The target was putative redox-active disulfide protein 2 from Bacteroidales.

Target sequence, whose residues appear without a prefix: MNIMVIGAGCSACSLLYNNTVMAAQELGIDTEIVFEHDISKGLAYEVLQLPALIINDKVAAYGKDLSVDKVKKILEEYV

Starting antibody Fv, numbered sequentially along its heavy (H:) and light (L:) chains: VH: EVKLLESGPGLVAPSESLSITCTISGFSLTKYGVSWIRQPPGKGLEWLGVIWSSGKTNFNSLFKSRLSITRDNSKSQVFLEMDSLQTDDTAMYYCAKNKGQTIMEYWGQGTSVTVSS VL: EIVMTQSPKFMSTSIGDRVNITCKATQNALRQVTWYQQKPGQSPQALIFLADRRHTGVPARFTGSGSGTDFTLTINNVKSEDLADYFCLQSFYKPRTFGSGTKLEIK

Folding the sequences together gives this model.
């Protein structure tokens, strides 16, 4: 499993990253959570908005209203 | 019961290479990553790098390409290699079991490495 | 490199006291700070992760707080076994960096 948050470094982007780290920690997922600031990489994943949560090289969700619990439920589908 | 034990050479001459073996028990290297940390005498802690359960590695960029971390899952061993040692590489070297990205949960007792001519 | 500045460097306290150890980051580390305890002659042990969550088996008298740049480890009702060095670690910026450490002595 690889996990990435892609965003331009805004507060919403940092919040999604932090919530993703917290969710992965609670699930015991043994990987680095990548915070990608190079938004041009979003084109490779067909990202439609920022911030985006990328799991196994595919967009899993976008950052609006993604709580720790919501991210945790998303991550659980991949464990 | 989780245990980690570091085994290293003790004394290394300047410009030579360091090899340390971390032997683990009580967990699987396929489920939990292992981090390496050092502590120079009378000083604070310095993070060196990690091998994740996937086998992917991350290194402290301050050590550039001097570091290599590998493992043998069947022997429950993780290996730290460091090249071109200098006297300021003298330290206690630890391996630690990760619990996710944020915790180095269980640490070995450490192995002392002295770099001296 | 992000610097983690710990204070105080040394502290002498009495059993039963409340102790605050602070760690200040040069840049916003969000909540990705972990606190470690290193007793004399021992390897470090995790106390607090994600700024304020106790690791399994850590007594409730250890608490963590803060976010952003200012983080605090609080030890309530200090006991003799709390004699140790204490370190914060930030995990948001690469490389991960430890604070300089706080030596806690018991009178």
């Amino acid at each position: 499993m690889n996990i990435m948050v892609i965003g331009a470094g805004c507060s919403a982007c940092s919040l999604l990253y932090n919530n993703t780290v917290m969710a992965a920690q609670e699930l015991g997922i043994d990987t680095e959570i990548v915070f990608e600031h190079d938004i041009s990489k979003g084109l490779a994943y067909e990202v439609l908005q920022l911030p985006a949560l990328i799991i196994n090289d595919k967009v899993a969700a976008y950052g609006k209203d993604l709580s720790v619990d919501k991210v945790k439920k998303i991550l659980e589908e991949y464990v | 019961e989780v245990k980690l034990l570091e085994s290293g050479p003790g004394l290394v001459a300047p410009s030579e290479s360091l090899s340390i073996t971390c032997t683990i028990s009580g967990f699987s290297l396929t489920k939990y990553g292992v981090s390496w940390i050092r502590q120079p005498p009378g000083k604070g802690l310095e993070w060196l790098g990690v091998i994740w359960s996937s086998g992917k590695t991350n290194f402290n960029s301050l050590f550039k390409s001097r570091l290599s971390i590998t493992r043998d899952n069947s022997k429950s061993q993780v290996f730290l290699e460091m090249d071109s040692l200098q006297t300021d590489d003298t330290a206690m070297y630890y391996c630690a079991k990760n619990k996710g990205q944020t915790i180095m949960e269980y640490w070995g007792q450490g192995t002392s490495v002295t770099v001296s001519s | 490199e992000i610097v983690m500045t710990q204070s105080p460097k040394f502290m002498s306290t009495s059993i039963g006291d409340r102790v605050n150890i602070t760690c200040k980051a040069t840049q916003n580390a969000l909540r990705q700070v972990t606190w470690y305890q290193q007793k004399p002659g021992q390897s470090p042990q995790a106390l607090i992760f994600l700024a304020d969550r106790r690791h399994t088996g850590v007594p409730a008298r250890f608490t963590g707080s803060g976010s952003g740049t200012d983080f605090t480890l609080t030890i309530n009702n200090v006991k003799s076994e709390d004699l140790a060095d204490y370190f914060c670690l930030q995990s948001f910026y690469k490389p991960r960096t430890f604070g300089s450490g706080t030596k806690l002595e018991i009178k």

All structures and binding effects described here came from computation rather than measurement.

The first mutant changed H:Gln101 to Tyr, H:Ile103 to Met and L:Phe92 to Leu. H:Gln101 had hydrogen-bonded to Tyr17, Gln25 and the Ile33 backbone, H:Ile103 had grazed Gln25, and L:Phe92 had rested against Tyr17 and Phe35. Predicted binding was greatly diminished, and no reliable complex emerged. A bulky ring may have fitted poorly in the glutamine's niche. The starting design remained the parent.

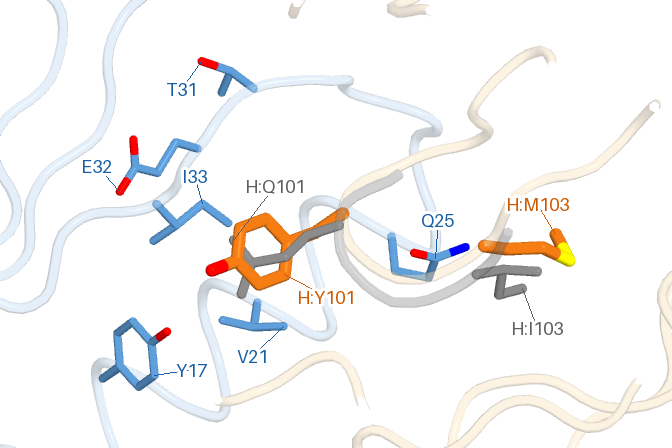
H:Gln101 to Tyr and H:Ile103 to Met near Tyr17, Gln25 and Ile33, with old side chains gray, new ones orange and target residues blue. Throughout, dashed lines are the polar contacts of just the one model drawn; only those that persist from model to model count as bonds in the text.

Next came H:Lys31 to Arg and L:Arg31 to Ile, at positions that had only brushed Asp30 and Asn18, respectively. This mutant was predicted to bind more tightly and became the parent. H:Arg31 stayed peripheral, while L:Ile31 settled against Asn18 and Met22. A hydrophobic side chain plausibly suited the methionine better than a charged one, although neither substitution was tested alone.

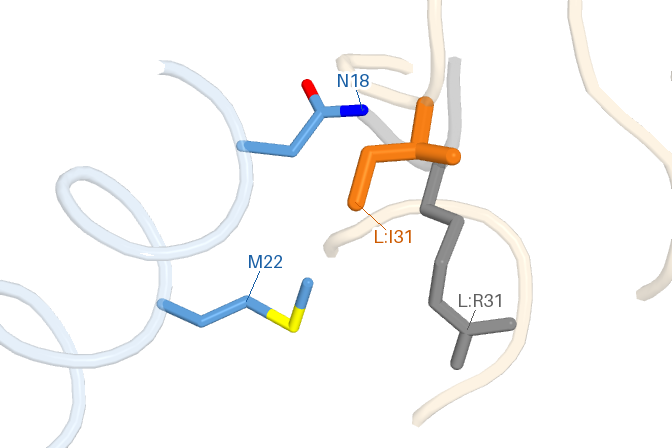
L:Arg31 to Ile beside Asn18 and Met22.

The third mutant combined H:Asn58 to Ala, H:Gly100 to Glu and L:Leu50 to Thr. The asparagine had lightly touched Glu32, the glycine had skimmed Gln25, Ile29 and Asp30, and the leucine had lain against Met22 and Gln25. The set was predicted to diminish binding sharply, and the binding mode became uncertain. Glutamate may have been crowded and repelled near Asp30, while threonine offered Met22 less nonpolar surface.

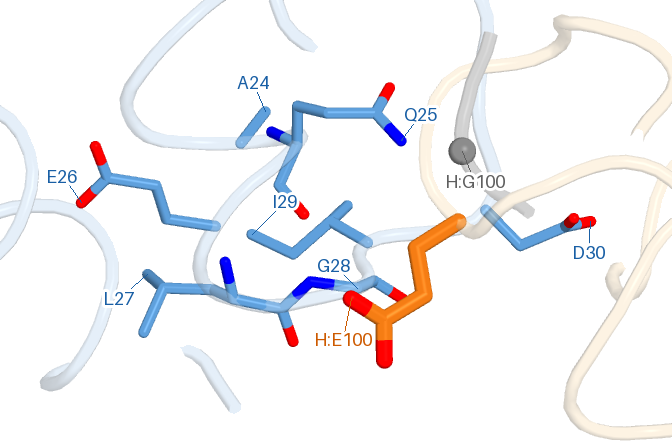
H:Gly100 to Glu, laid onto the parent's pose, near Gln25, Ile29 and Asp30.

The same glycine and leucine were changed again, H:Gly100 to Lys and L:Leu50 to His, along with H:Arg31 to Lys at the fringe of Asp30. The mutant was predicted to bind much more weakly and had no dependable pose. Opposite charges at H:100 had now fared alike, hinting that room mattered more than charge, though L:Leu50 had been lost both times.

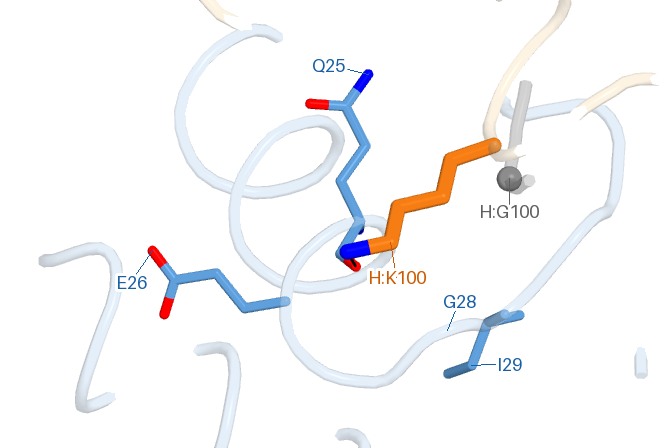
H:Gly100 to Lys near Gln25, Glu26, Gly28 and Ile29.

Another mutant carried H:Ile103 to Glu, L:Leu30 to Ile and L:Leu50 to Ile. H:Ile103 had been at the edge of Gln25, L:Leu30 against Ser14, Tyr17 and Asn18, and L:Leu50 over Met22 and Gln25. Predicted binding fell steeply, with no trustworthy complex to inspect. The new charge may have been poorly accommodated, or isoleucine's branch near the backbone may have spoiled the fit to the helix.

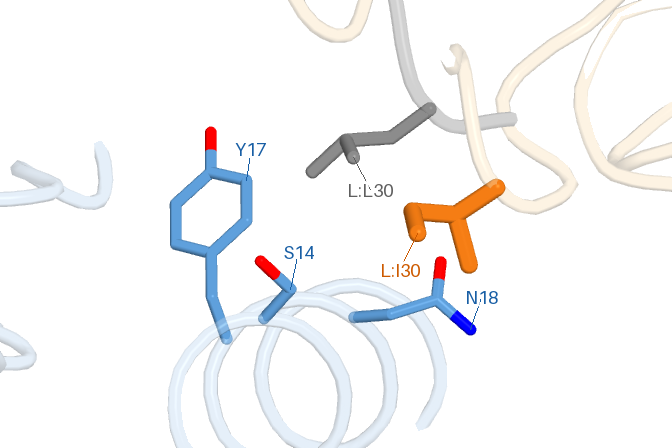
L:Leu30 to Ile beside Ser14, Tyr17 and Asn18.

H:Tyr32 to Gln, H:Gly100 to Phe and L:Phe92 to Leu followed. The first two positions had made glancing contact around Asp30, and the third had met Tyr17 and Phe35. These substitutions were predicted to diminish binding severely, leaving the pose unresolved. A ring in place of glycine could have obstructed the close approach of CDR-H3.

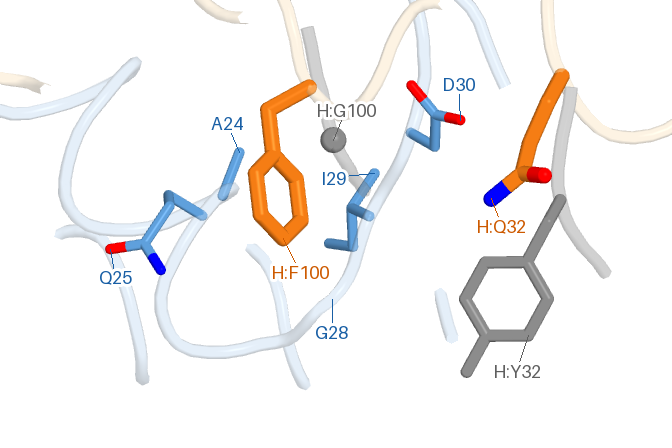
H:Gly100 to Phe and H:Tyr32 to Gln near Gln25, Ile29 and Asp30.

The seventh mutant made three conservative substitutions: H:Arg31 to Lys, H:Lys99 to Arg and L:Val33 to Leu. H:Arg31 had grazed Asp30, the H:Lys99 backbone had bonded to Gln25, and L:Val33 had no stable target contact. It was predicted to bind more weakly. The new residues behaved much like the old, but H:Thr102 no longer pressed against Gln25, perhaps reflecting a small loop shift.

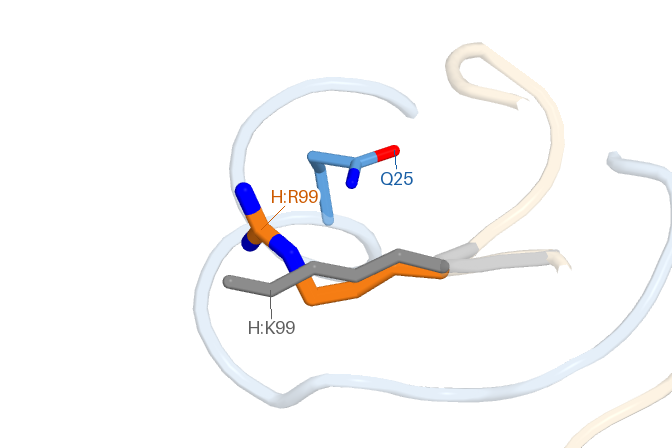
H:Lys99 to Arg beside Gln25.

L:Leu30 to Ile and L:Phe92 to Leu were then paired, replacing two residues that had both touched Tyr17. Together they were predicted to diminish binding, and the parent was retained. L:Ile30 kept Ser14 and Asn18 but traded Tyr17 for Phe35, while L:Leu92 still reached both aromatics, presumably less snugly than a ring. Because this complex held together, the earlier losses of pose involving these substitutions probably depended on their companions.

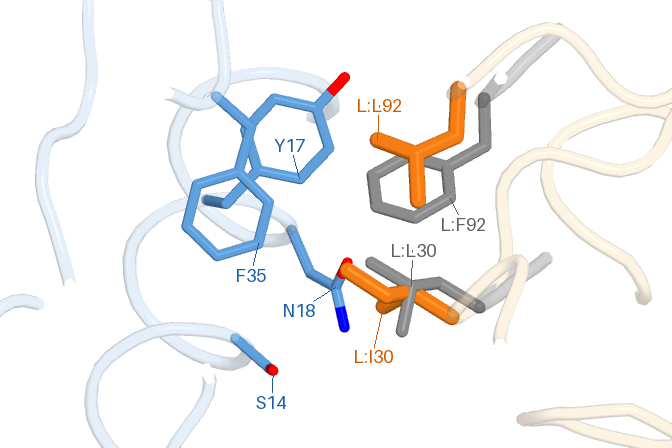
L:Leu30 to Ile and L:Phe92 to Leu among Ser14, Tyr17, Asn18 and Phe35.

The next mutant introduced H:Lys99 to Phe, H:Thr102 to Val and L:Ala29 to Val. Both heavy-chain residues had bonded to Gln25 through their backbones, the threonine adding a side-chain hydrogen bond and packing, while the alanine had no steady contact. The trio was predicted to boost binding and was carried forward. Both backbone bonds survived, H:Phe99 lay against Gly28, and H:Val102 kept the packing without the hydroxyl. L:Val29 stayed off the target. The gain may have come from the ring covering the exposed backbone at Gly28.

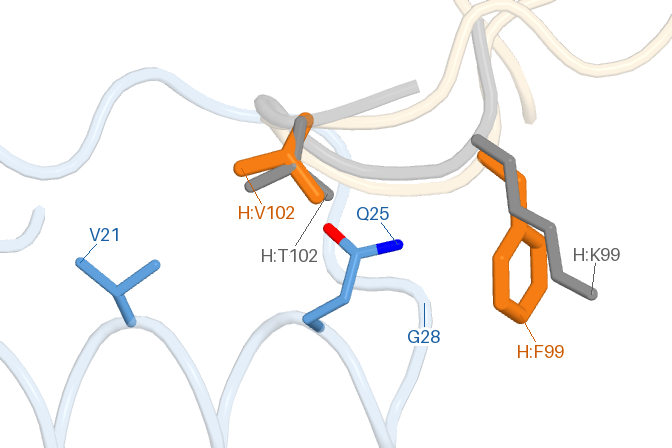
H:Thr102 to Val and H:Lys99 to Phe near Val21, Gln25 and Gly28.

In the new parent, H:Trp52 spanned Asp30, Thr31 and Glu32, H:Ser53 held Asp30 through backbone and side-chain hydrogen bonds, and H:Ile103 leaned on Gln25. With H:Trp52 to Tyr, H:Ser53 to Arg and H:Ile103 to Ala, the antibody was predicted to bind far more weakly and could not be placed reliably. Arginine's complementary charge apparently did not make up for losing a compact hydrogen-bonding residue and shrinking two packing surfaces.

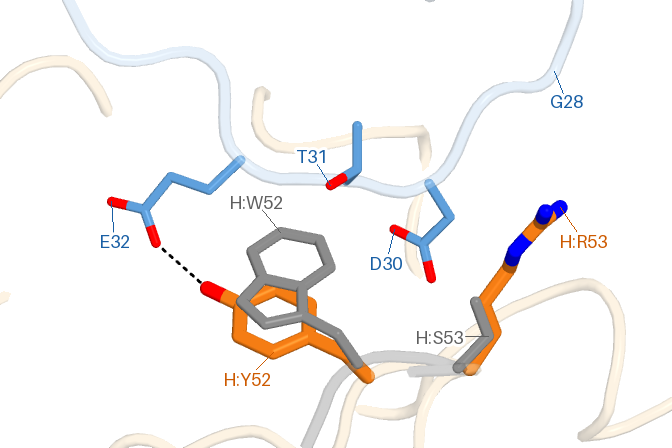
H:Trp52 to Tyr and H:Ser53 to Arg along Asp30, Thr31 and Glu32.

H:Ser53 to Leu, H:Phe99 to Gln and H:Gly100 to Ser altered the grip on Asp30, the cover over Gly28 and the glycine skirting both. The predicted result was much weaker binding. H:Leu53 touched Asp30 and Thr31 but made neither of the serine's hydrogen bonds. H:Gln99 and H:Ser100 formed new bonds with Gln25, and H:Gln101 gained one to Tyr17. However, the backbone bonds from H:99 and H:101 to Gln25 disappeared, and H:Trp52 lost Thr31. The new contacts seemed a poor exchange for the original network.

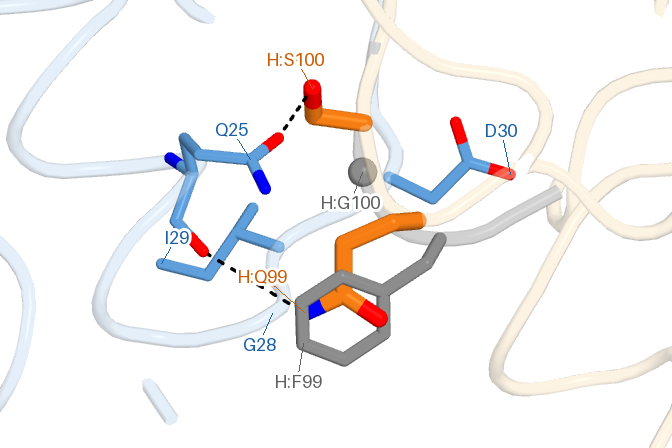
H:Phe99 to Gln and H:Gly100 to Ser near Gln25, Gly28, Ile29 and Asp30.

The twelfth mutant took H:Gly33 to Lys, H:Gly100 to His and L:Phe49 to Leu. The H:Gly33 backbone had bonded to Asp30, H:Gly100 had sat close to the same loop, and the framework phenylalanine had flanked Gln25. Binding was predicted to be greatly diminished, with no well-defined complex. Both glycines may have occupied spaces too tight for these side chains.

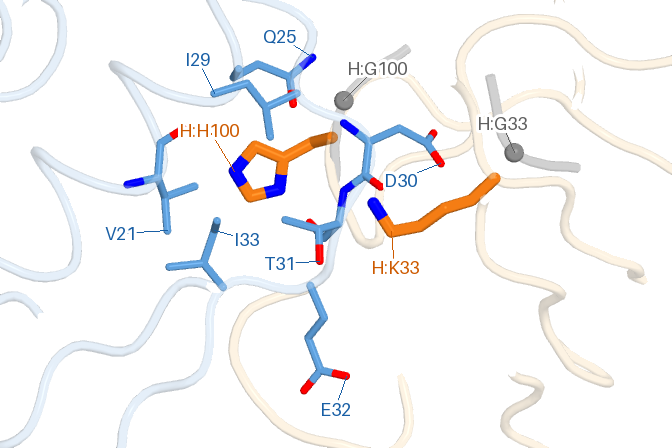
H:Gly100 to His and H:Gly33 to Lys, laid onto the parent's pose, near Gln25, Asp30 and Glu32.

H:Trp52 to Arg, H:Val102 to Ala and L:Gln32 to Pro replaced residues that had engaged the Asp30–Glu32 loop, Gln25 and Tyr17, respectively. This mutant was predicted to bind much more weakly. H:Arg52 only grazed Glu32, H:Ala102 lost steady contact, and L:Pro32 made no hydrogen bond to Tyr17. Packing by H:Ser53, H:Gln101 and H:Ile103 also receded. The acidic loop seemed better served by a broad ring than by a flexible cation.

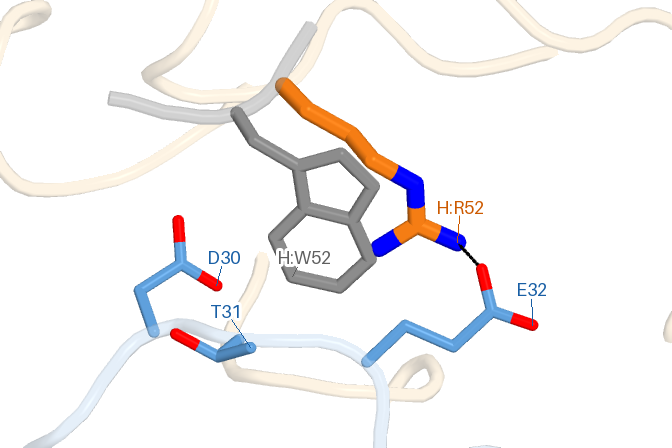
H:Trp52 to Arg beside Asp30, Thr31 and Glu32.

Three substitutions then clustered around CDR-L2: L:Phe49 to Leu, L:Leu50 to Gly and L:Arg53 to Leu. The old residues had covered Val21, Met22 and Gln25, with the arginine salt-bridged to Glu26. They were predicted to diminish binding heavily, and no convincing pose remained. Removing both nonpolar bulk and the charge partner probably left little to hold this helix.

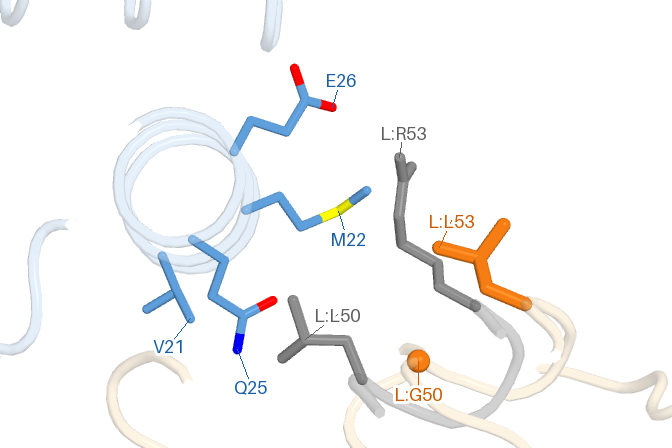
L:Leu50 to Gly and L:Arg53 to Leu facing Val21, Met22, Gln25 and Glu26.

H:Gly100 to Ala, H:Ile103 to Val and L:Leu50 to Lys changed three neighbors of Gln25, of which the leucine had also touched Val21 and Met22. The mutant was predicted to bind far more weakly, and its placement was uncertain. Even a methyl group may have been too much at H:100, though lysine on the nonpolar patch was an equally plausible cause.

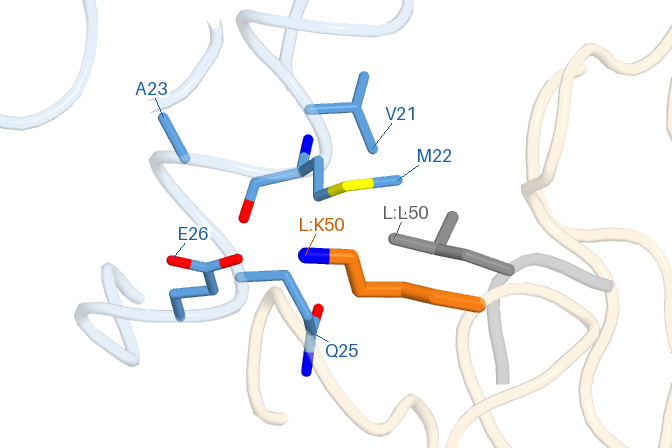
L:Leu50 to Lys, laid onto the parent's pose, near Val21, Met22 and Gln25.

H:Thr57 to Leu, H:Gln101 to Ser and L:Pro95 to Gln came next. Only the glutamine had made steady contact, bonding to Gln25 through its own backbone and reaching Glu32 and Ile33. The combination was predicted to boost binding and was kept. H:Ser101 retained just the Gln25 bond, and the other two stayed off the target. Elsewhere, L:Gln32 gained packing with Val21 and L:Lys94 with Glu32. The contacts did not clearly explain the gain, though a smaller residue may have let the light chain settle closer.

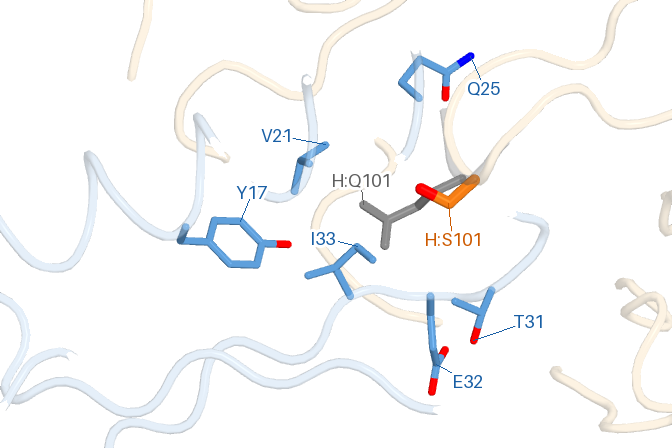
H:Gln101 to Ser near Tyr17, Gln25, Glu32 and Ile33.

That mutant was the best overall, with a confidently modelled interface, and was predicted to bind far more tightly than the starting design. It carried H:Arg31, H:Leu57, H:Phe99, H:Ser101, H:Val102, L:Val29, L:Ile31 and L:Gln95.

Final sequence: VH: EVKLLESGPGLVAPSESLSITCTISGFSLTRYGVSWIRQPPGKGLEWLGVIWSSGKLNFNSLFKSRLSITRDNSKSQVFLEMDSLQTDDTAMYYCAKNFGSVIMEYWGQGTSVTVSS VL: EIVMTQSPKFMSTSIGDRVNITCKATQNVLIQVTWYQQKPGQSPQALIFLADRRHTGVPARFTGSGSGTDFTLTINNVKSEDLADYFCLQSFYKQRTFGSGTKLEIK

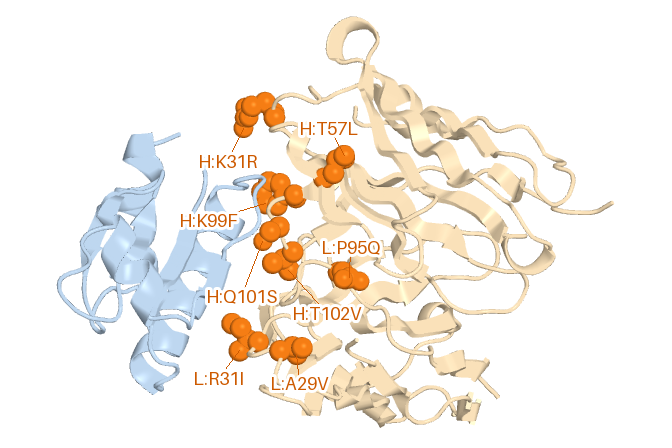
The whole final complex, with the target pale blue, the antibody pale orange and side chains that differ from the start as orange spheres.

The predictions favored a binder anchored on Gln25 and Asp30. Gln25 was held by the backbones of H:99, H:101 and H:102 and surrounded by nonpolar H:Val102, H:Ile103, L:Phe49 and L:Leu50. Asp30 was held by small residues, H:Gly33 and H:Ser53, with the broad ring of H:Trp52 alongside. Hydrophobic side chains suited the remaining surface: H:Phe99 over Gly28, L:Ile31 at Asn18, L:Leu50 at Met22, and L:Leu30 and L:Phe92 at Tyr17 and Phe35. Polar partners completed the site, with L:Gln32 bonding to Tyr17, H:Asn58 to Glu32 and L:Arg53 pairing with Glu26. A small residue sufficed at H:101.

The predictions disfavored adding a side chain at H:Gly100, replacing L:Leu50, and trading the tryptophan or small residues by Asp30 for positive charges. Since substitutions always came in groups, these preferences remained inferences, best supported at H:Gly100 and L:Leu50, where every replacement belonged to a mutant predicted to bind much more weakly.